# Changing a minibinder against RsfS

The target is the bacterial ribosomal silencing factor RsfS: MKTLDIVETIYFGLLERKAEDITILDVSKVSSVADYFVLAHTNSERGVRALADSILKELKDELSIRIRVEGLSDGDWIVLDLGDILIHIFHRKTRAYFQLESLWEDASIIHIGE

The starting binder is: SALIILFEFFARRLYKRAGPEKVKEEFMKFAKKYRKIIKESDDPEQVENAKKALKELEALLKEVKEEEKQ

Predicted starting complex, target first:
Amino acid sequence: MKTLDIVETIYFGLLERKAEDITILDVSKVSSVADYFVLAHTNSERGVRALADSILKELKDELSIRIRVEGLSDGDWIVLDLGDILIHIFHRKTRAYFQLESLWEDASIIHIGE
Amino acid sequence: SALIILFEFFARRLYKRAGPEKVKEEFMKFAKKYRKIIKESDDPEQVENAKKALKELEALLKEVKEEEKQ
């Protein structure tokens, strides 16, 4: 399964779960840390952990890939590490405070069509 | 702090994928972006966060250089 097919699966999984401001960055030409970031937020801490746990279960059930979980801020920022893809799930306020996207303002934004 | 954990995570990934020179290169680009925020932003919270991020980046870069000497 191609990496972009996996990114699409993540995007629709997050959308189905009502994640907000789902943003996909192609960082492969501007960083060696990963190929893609998928960013999204929710309005509550329990929502962050619930969203992360739910999408993790779906991805493990649908894909034969290793996924690691990193908690970065007491349940307000969780990273799901799929190797070439990093999924960042935030509380809304934490996303606004750190503005992680600004570090990769030169990255291309991927738009998933309907 | 969340930024320390994030930058340590990024440093380990960059080191494994591209080596210590790439870690230095990418963290210096992050530092340049944070210095721009400090100089140009009207938001005191963004300026404070950027100053913390620079301090953490500089500490991590120092650790990378010390590891290379060993």

All structures and binding effects described here are predicted by computation, not measured in a laboratory.

## L3→I + A18→Y + Y34→F

Would this design bind better or worse than its parent, the starting sequence? Far worse, by prediction. In the parent, binder L3 rests on target F98, Y34 lies against target L103, and the loop residue A18 grazes target S32. The changes add a branch near the backbone, enlarge a loop residue and remove a hydroxyl. The design has no reliable placement on the target, so contacts cannot tell us which matters.

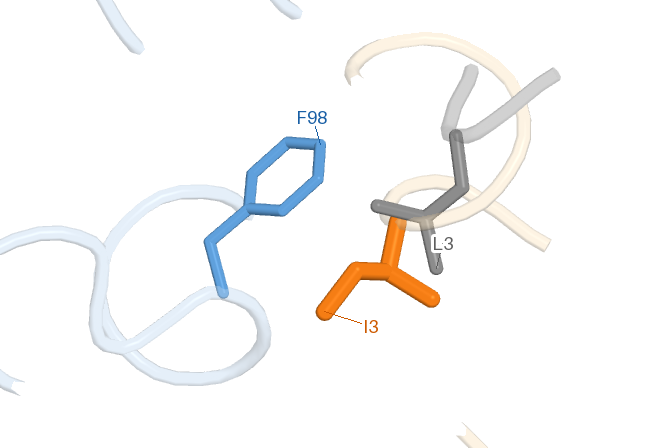
L3→I beside target F98, with the old side chain gray, the new one orange and target residues blue. The close-ups each come from a single predicted structure, whose polar contacts are dashed; the description keeps to bonds found in a majority of the models.

## L6→M + R13→M + Y34→F

If we make L6→M + R13→M + Y34→F, do we lose affinity? Yes, predicted affinity falls sharply, and the binding arrangement is again uncertain. In the parent, binder L6 touches target L72 and W77, while R13 forms a salt bridge with target D81 and hydrogen bonds to the backbone of target V33 and G83. Methionine cannot supply those polar links, a plausible cost, though L6→M or Y34→F could also contribute.

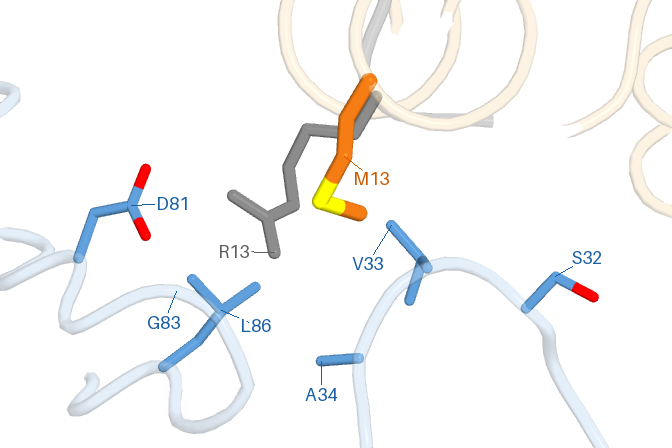
R13→M laid onto the earlier design's pose, near target V33, D81 and G83.

## A2→L + L3→M

Does A2→L + L3→M reduce affinity for the target? No, predicted affinity increases. At the start of the first helix, binder A2 touches target S73, W77 and F98, and L3 touches F98. The new L2 and M3 both lie against target Y97 and F98, while binder L6 trades target L72 for F98 and L100. Better hydrophobic coverage of this aromatic patch probably explains the pair's gain. This design becomes the parent sequence.

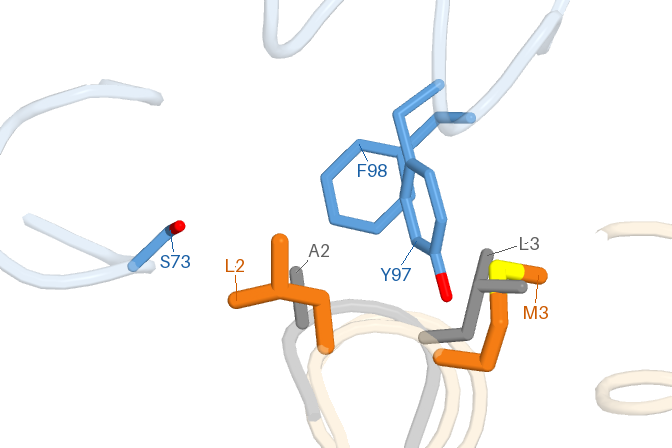
A2→L + L3→M near target S73, Y97 and F98, with the old binder laid onto the new pose.

## I5→R + K22→L

How does I5→R + K22→L alter recognition of the target? Predicted recognition worsens. Binder R5 keeps the contact that I5 makes with target W77 and adds salt bridges to target D74 and D76. However, L22 only brushes target S32, where K22 sits snugly, and binder E26 loses its hydrogen bond to that residue's backbone. New salt bridges need not improve a design, perhaps because exposed charges already interact well with water.

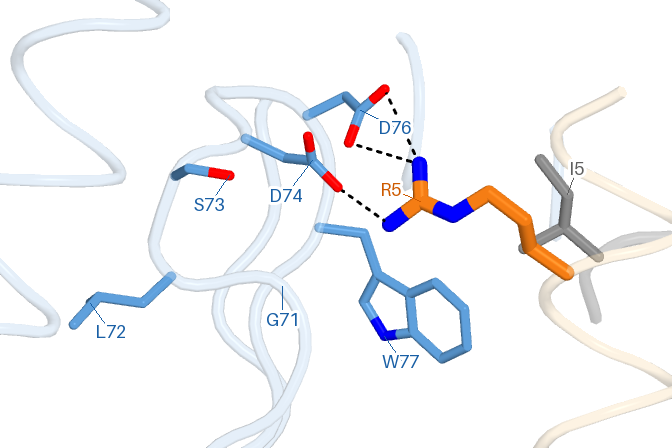
I5→R beside target D74, D76 and W77.

## I5→L + K29→L

Would I5→L + K29→L bind better or worse than the parent sequence? Neither; the prediction is about the same. Binder I5 leans on target W77, whereas L5 only skims target L72, S73 and W77. In the second helix, binder K29 grazes target V30, and L29 has no lasting contact. Both positions seem peripheral enough to accept leucine. The parent stays.

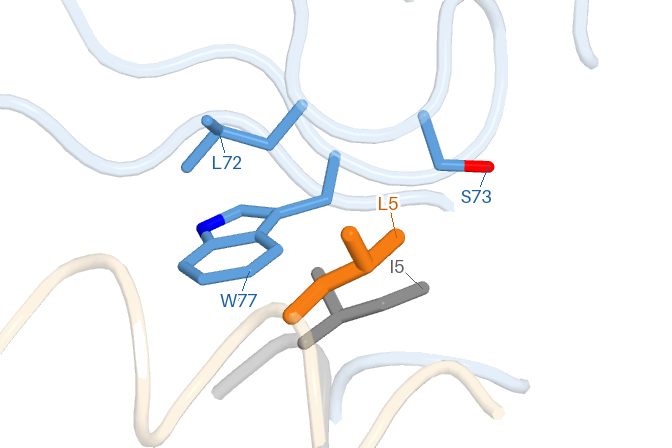
I5→L near target L72, S73 and W77.

## L2→M + M3→L + L6→W

If we make L2→M + M3→L + L6→W, do we lose affinity? Yes, computed affinity drops greatly. Binder position 2 leaves target Y97 and F98 for D76, and position 3 keeps only F98. Binder W6 retains target W77 and L100 but exchanges F98 for W104. The large indole may fit poorly where leucine sits, but reduced coverage of the aromatic patch is another possible cause.

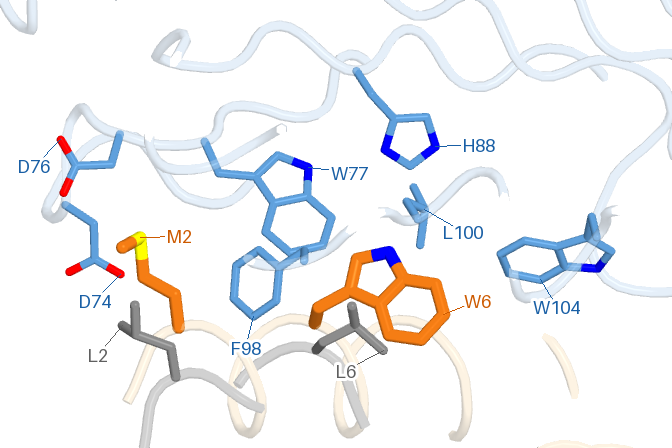
L6→W + L2→M among target D76, W77, F98, L100 and W104.

## L2→Y + K22→I

Does L2→Y + K22→I reduce affinity? No, it seems steady in the prediction. Binder Y2 touches target Y97 and F98 more lightly than L2 does, and I22 loosens the contact K22 makes with target S32. Binder L6, meanwhile, gains target L103. Neither original side chain appears indispensable, but the parent is kept.

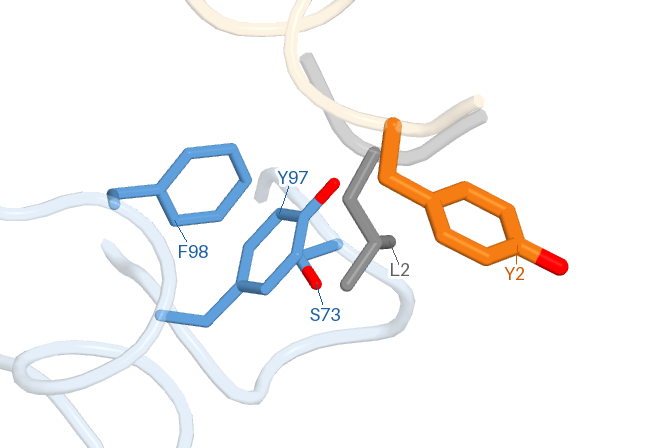
L2→Y beside target Y97 and F98.

## L6→M + F9→A

How does L6→M + F9→A alter recognition? It is predicted to worsen greatly, leaving no dependable bound arrangement. In the parent, binder F9 spreads across target E70, L72, W77, V79 and L86, mostly on strands, and L6 sits against target W77, F98 and L100. Alanine cannot fill the space of a phenyl ring, so lost hydrophobic packing is a likely cause, although the flexible M6 may share responsibility.

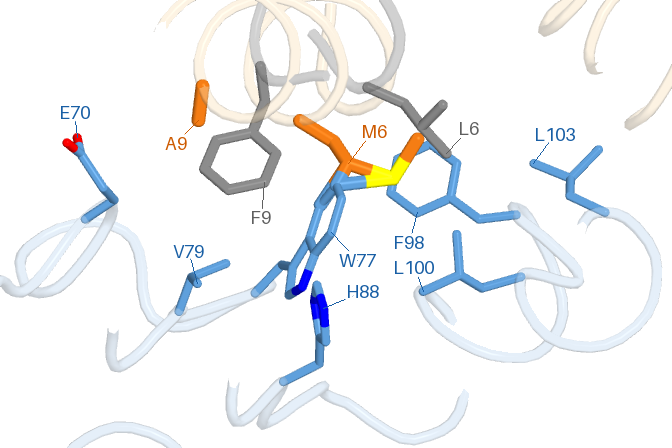
F9→A + L6→M near target E70, W77, V79, F98 and L100.

## E26→S + F30→G + K36→R

Would E26→S + F30→G + K36→R bind better or worse than the parent sequence? Much worse, according to the model, which cannot place it with confidence. In the parent's second helix, E26 hydrogen bonds to target S31 and the S32 backbone, F30 covers target L103 and W104, and K36 pairs with target E105. Arginine preserves the charge, but serine shortens the reach and glycine removes the ring while tending to destabilise helices. Those two changes are the likelier causes.

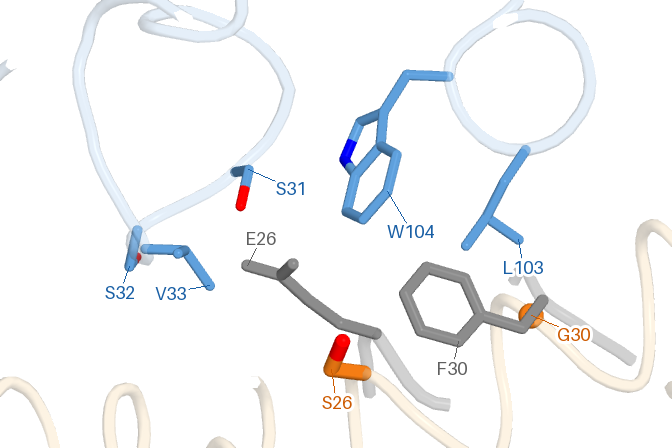
E26→S + F30→G near target S31, S32, L103 and W104.

## I5→T + R13→M

If we make I5→T + R13→M, do we lose affinity? Yes, a great deal is predicted to go. Binder position 5 shifts from target W77 to L72. M13 still lies against target V33 and L86, but loses arginine's bonds to target D81 and the V33 and G83 backbone. Binder R17 picks up D81 while giving up target D84. Both designs with M13 fare badly, suggesting that this site needs arginine's polar tip, though neither isolates the change.

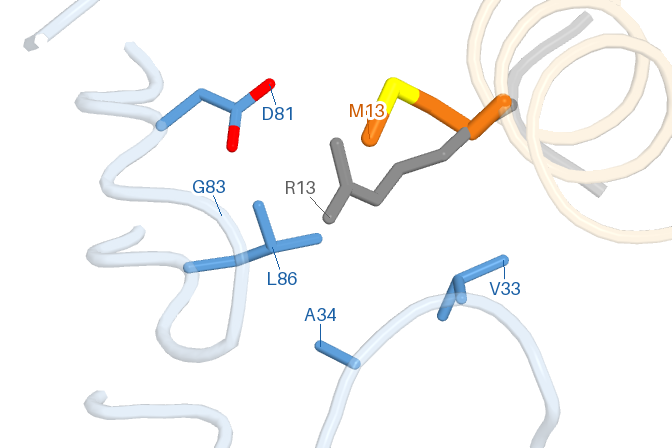
R13→M among target V33, D81, G83 and L86.

## L6→F + E26→D + N49→D

Does L6→F + E26→D + N49→D reduce affinity? Yes, modelled affinity decreases steeply. Binder F6 keeps leucine's partners and adds target W104, while D49, in the third helix, adds a hydrogen bond to target Y97. Yet binder L2 and M3 lose Y97, and the shorter D26 retains its bond to target S31 but not to the S32 backbone. A ring at position 6 may displace its neighbours, although the acidic changes could matter too.

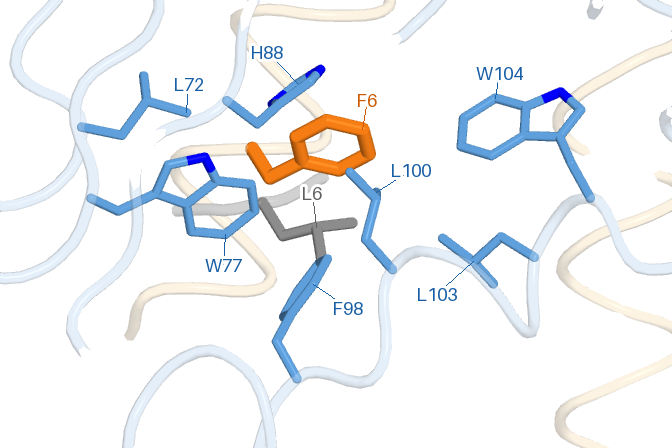
L6→F among target W77, F98, L100 and W104.

## I5→L + R17→L + N49→V

How does I5→L + R17→L + N49→V alter recognition? Computed recognition becomes far poorer. Binder R17 bonds to the backbone of target S32, V33 and G83 and pairs with target D84; L17 merely rests on V33. Binder V49 keeps asparagine's contact with target Y97, L5 just grazes target L72, and F9 loses much of its packing. Since I5→L is tolerated in an earlier design, the missing arginine network is the leading explanation.

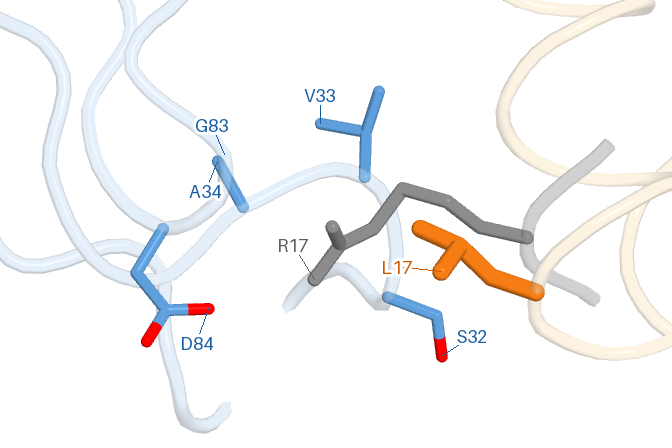
R17→L near target S32, V33, G83 and D84.

## M3→W + Q46→S

Would M3→W + Q46→S bind better or worse than the parent sequence? Neither; predicted binding is similar. Binder W3 covers target Y97 and F98 as methionine does and adds a hydrogen bond to Y97, while S46 loses the bond Q46 makes to target Q99. The effects may cancel, or both may be small. Position 3 appears to have room for a large ring, but the parent stays.

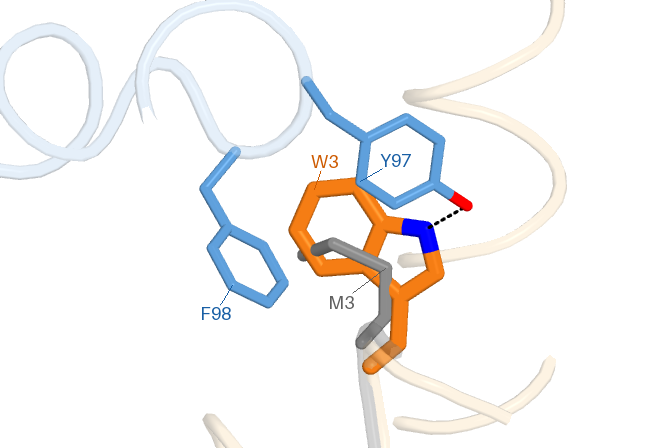
M3→W beside target Y97 and F98.

## F10→V + K33→R + K36→R

If we make F10→V + K33→R + K36→R, do we lose affinity? No, we are predicted to gain it. Binder F10 touches target V33, F37, W77, L100 and W104, whereas V10 keeps only W104. Binder R33 gives up lysine's contacts with target L103 and D106, but retains the salt bridge to target E105 and adds hydrogen bonds to the side chain and backbone of target S102. R36 also keeps its E105 pairing.

Elsewhere, binder E26 gains a hydrogen bond to target W104, and K29 one to the target V30 backbone. The smaller valine may let the helices settle differently, or arginine's bonding may drive the gain. All three changes enter the new parent sequence.

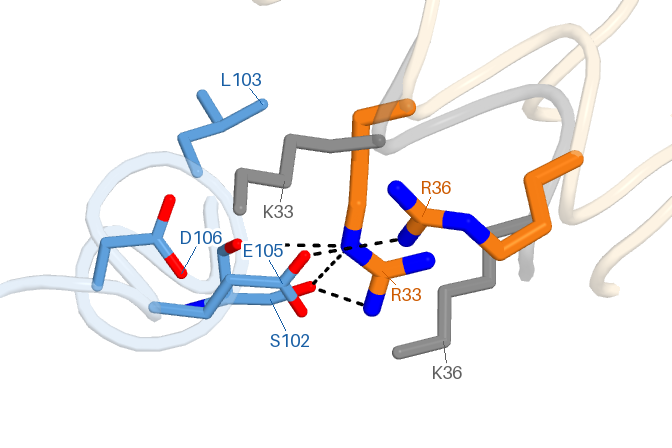
K33→R + K36→R near target S102, L103, E105 and D106.

## F9→Y + V10→Y

Does F9→Y + V10→Y reduce affinity? Yes, the predicted decrease is large. Binder Y9 gains a hydrogen bond to target D81 but loses phenylalanine's contacts with target L72 and L86. Y10 keeps valine's partner, target W104, reaches target V33 and hydrogen bonds to target H88. Burying hydroxyls costs them their bonds to water, and the new bonds may not repay that cost or the lost packing.

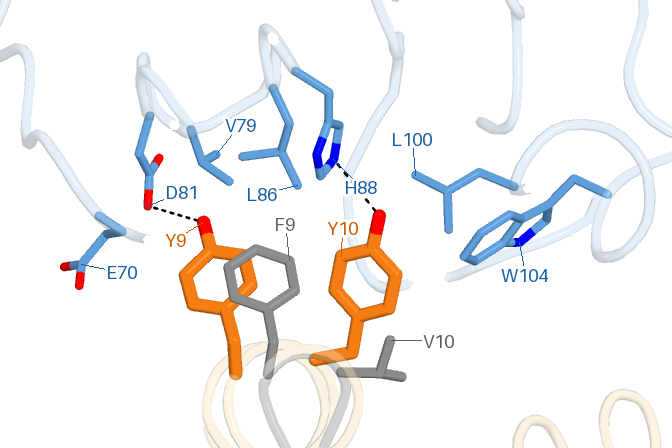
F9→Y + V10→Y among target D81, L86, H88 and W104.

## M3→A + E26→R + F30→K

How does M3→A + E26→R + F30→K alter recognition? It deteriorates severely in the prediction, with no trustworthy complex to inspect. In the parent, binder M3 covers target Y97 and F98, E26 bonds to target S31 and W104, and F30 lies on target L103 and W104. The changes shrink a hydrophobic side chain, reverse a charge and put another charge against a nonpolar surface. Any of these could be costly.

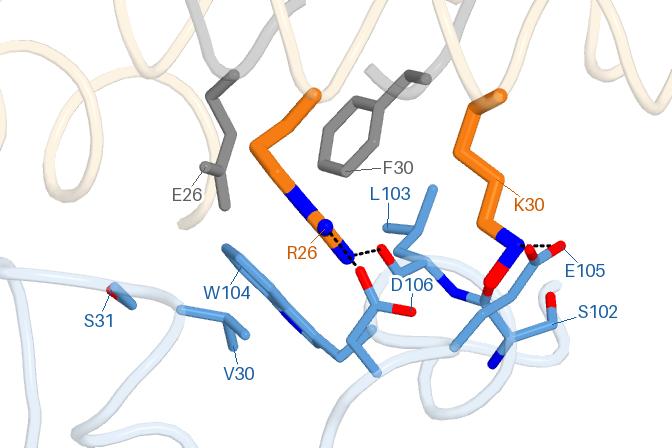
F30→K + E26→R near target S31, L103 and W104.

## F9→Y + V10→Y + Q46→L

Would F9→Y + V10→Y + Q46→L bind better or worse than the parent sequence? Far worse, by prediction. The binder's tyrosines again bond to target D81 and H88, and position 9 again loses target L72 and L86. Binder Q46 has no persistent partner in the parent, and L46 only brushes target Q99. This peripheral change does not offset the tyrosine pair.

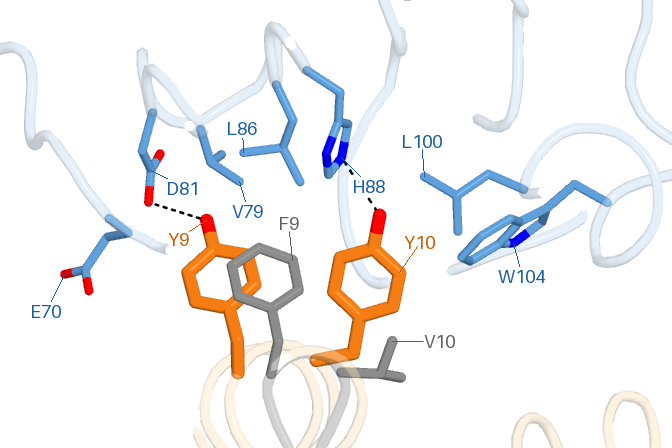
F9→Y + V10→Y near target E70, V79, D81 and H88.

## R36→K + Q46→L

If we make R36→K + Q46→L, do we lose affinity? No, predicted affinity is about the same. Binder K36 makes only glancing contact with target E105, in place of arginine's salt bridge, and L46 again skims target Q99. This suggests that the earlier gain owes more to V10 or R33 than to R36. The parent is retained.

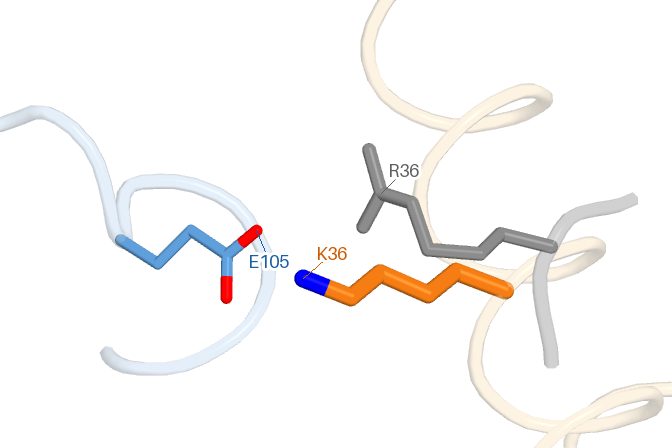
R36→K beside target E105.

## What the predictions favor against RsfS

The best design carries A2→L + L3→M + F10→V + K33→R + K36→R and is predicted to bind far better than the start, with a confidently modelled interface.

Its sequence is: SLMIILFEFVARRLYKRAGPEKVKEEFMKFAKRYRRIIKESDDPEQVENAKKALKELEALLKEVKEEEKQ

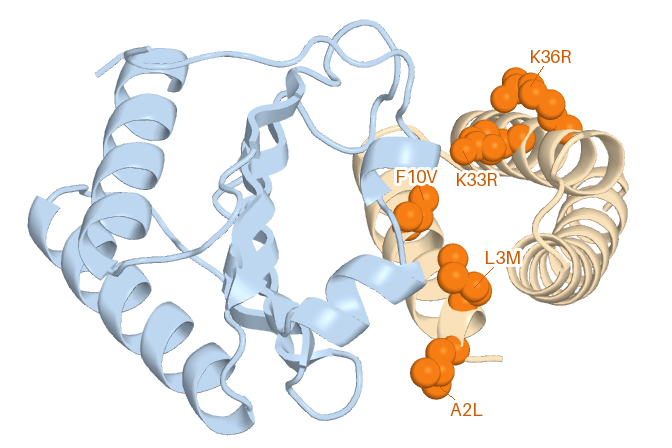
The whole final complex, with the target pale blue, the binder pale orange and side chains that differ from the start as orange spheres.

The predictions favor hydrophobic coverage along the binder's first helix: sizeable side chains at positions 2 and 3 by target Y97 and F98, leucine at 6 against target W77, F98 and L100, and phenylalanine at 9 over target L72, V79 and L86. Valine suffices at 10. Further along, they favor arginines at binder positions 13 and 17, reaching target D81, D84 and nearby loop backbone.

In the second helix, they favor binder E26 bonding to target S31 and W104, F30 covering target L103 and W104, and R33 engaging target S102 and E105. Binder positions 5, 22, 29, 36 and 46 each accept at least one alternative.

Because changes come in groups, the cautions are inferences. The predictions argue against larger rings at binder position 6, paired tyrosines at 9 and 10, stripping the side chains at 9 or 30, shortening E26 or reversing its charge, and making 13 or 17 nonpolar. Extra hydrogen bonds or salt bridges seem to offer little when these central contacts suffer.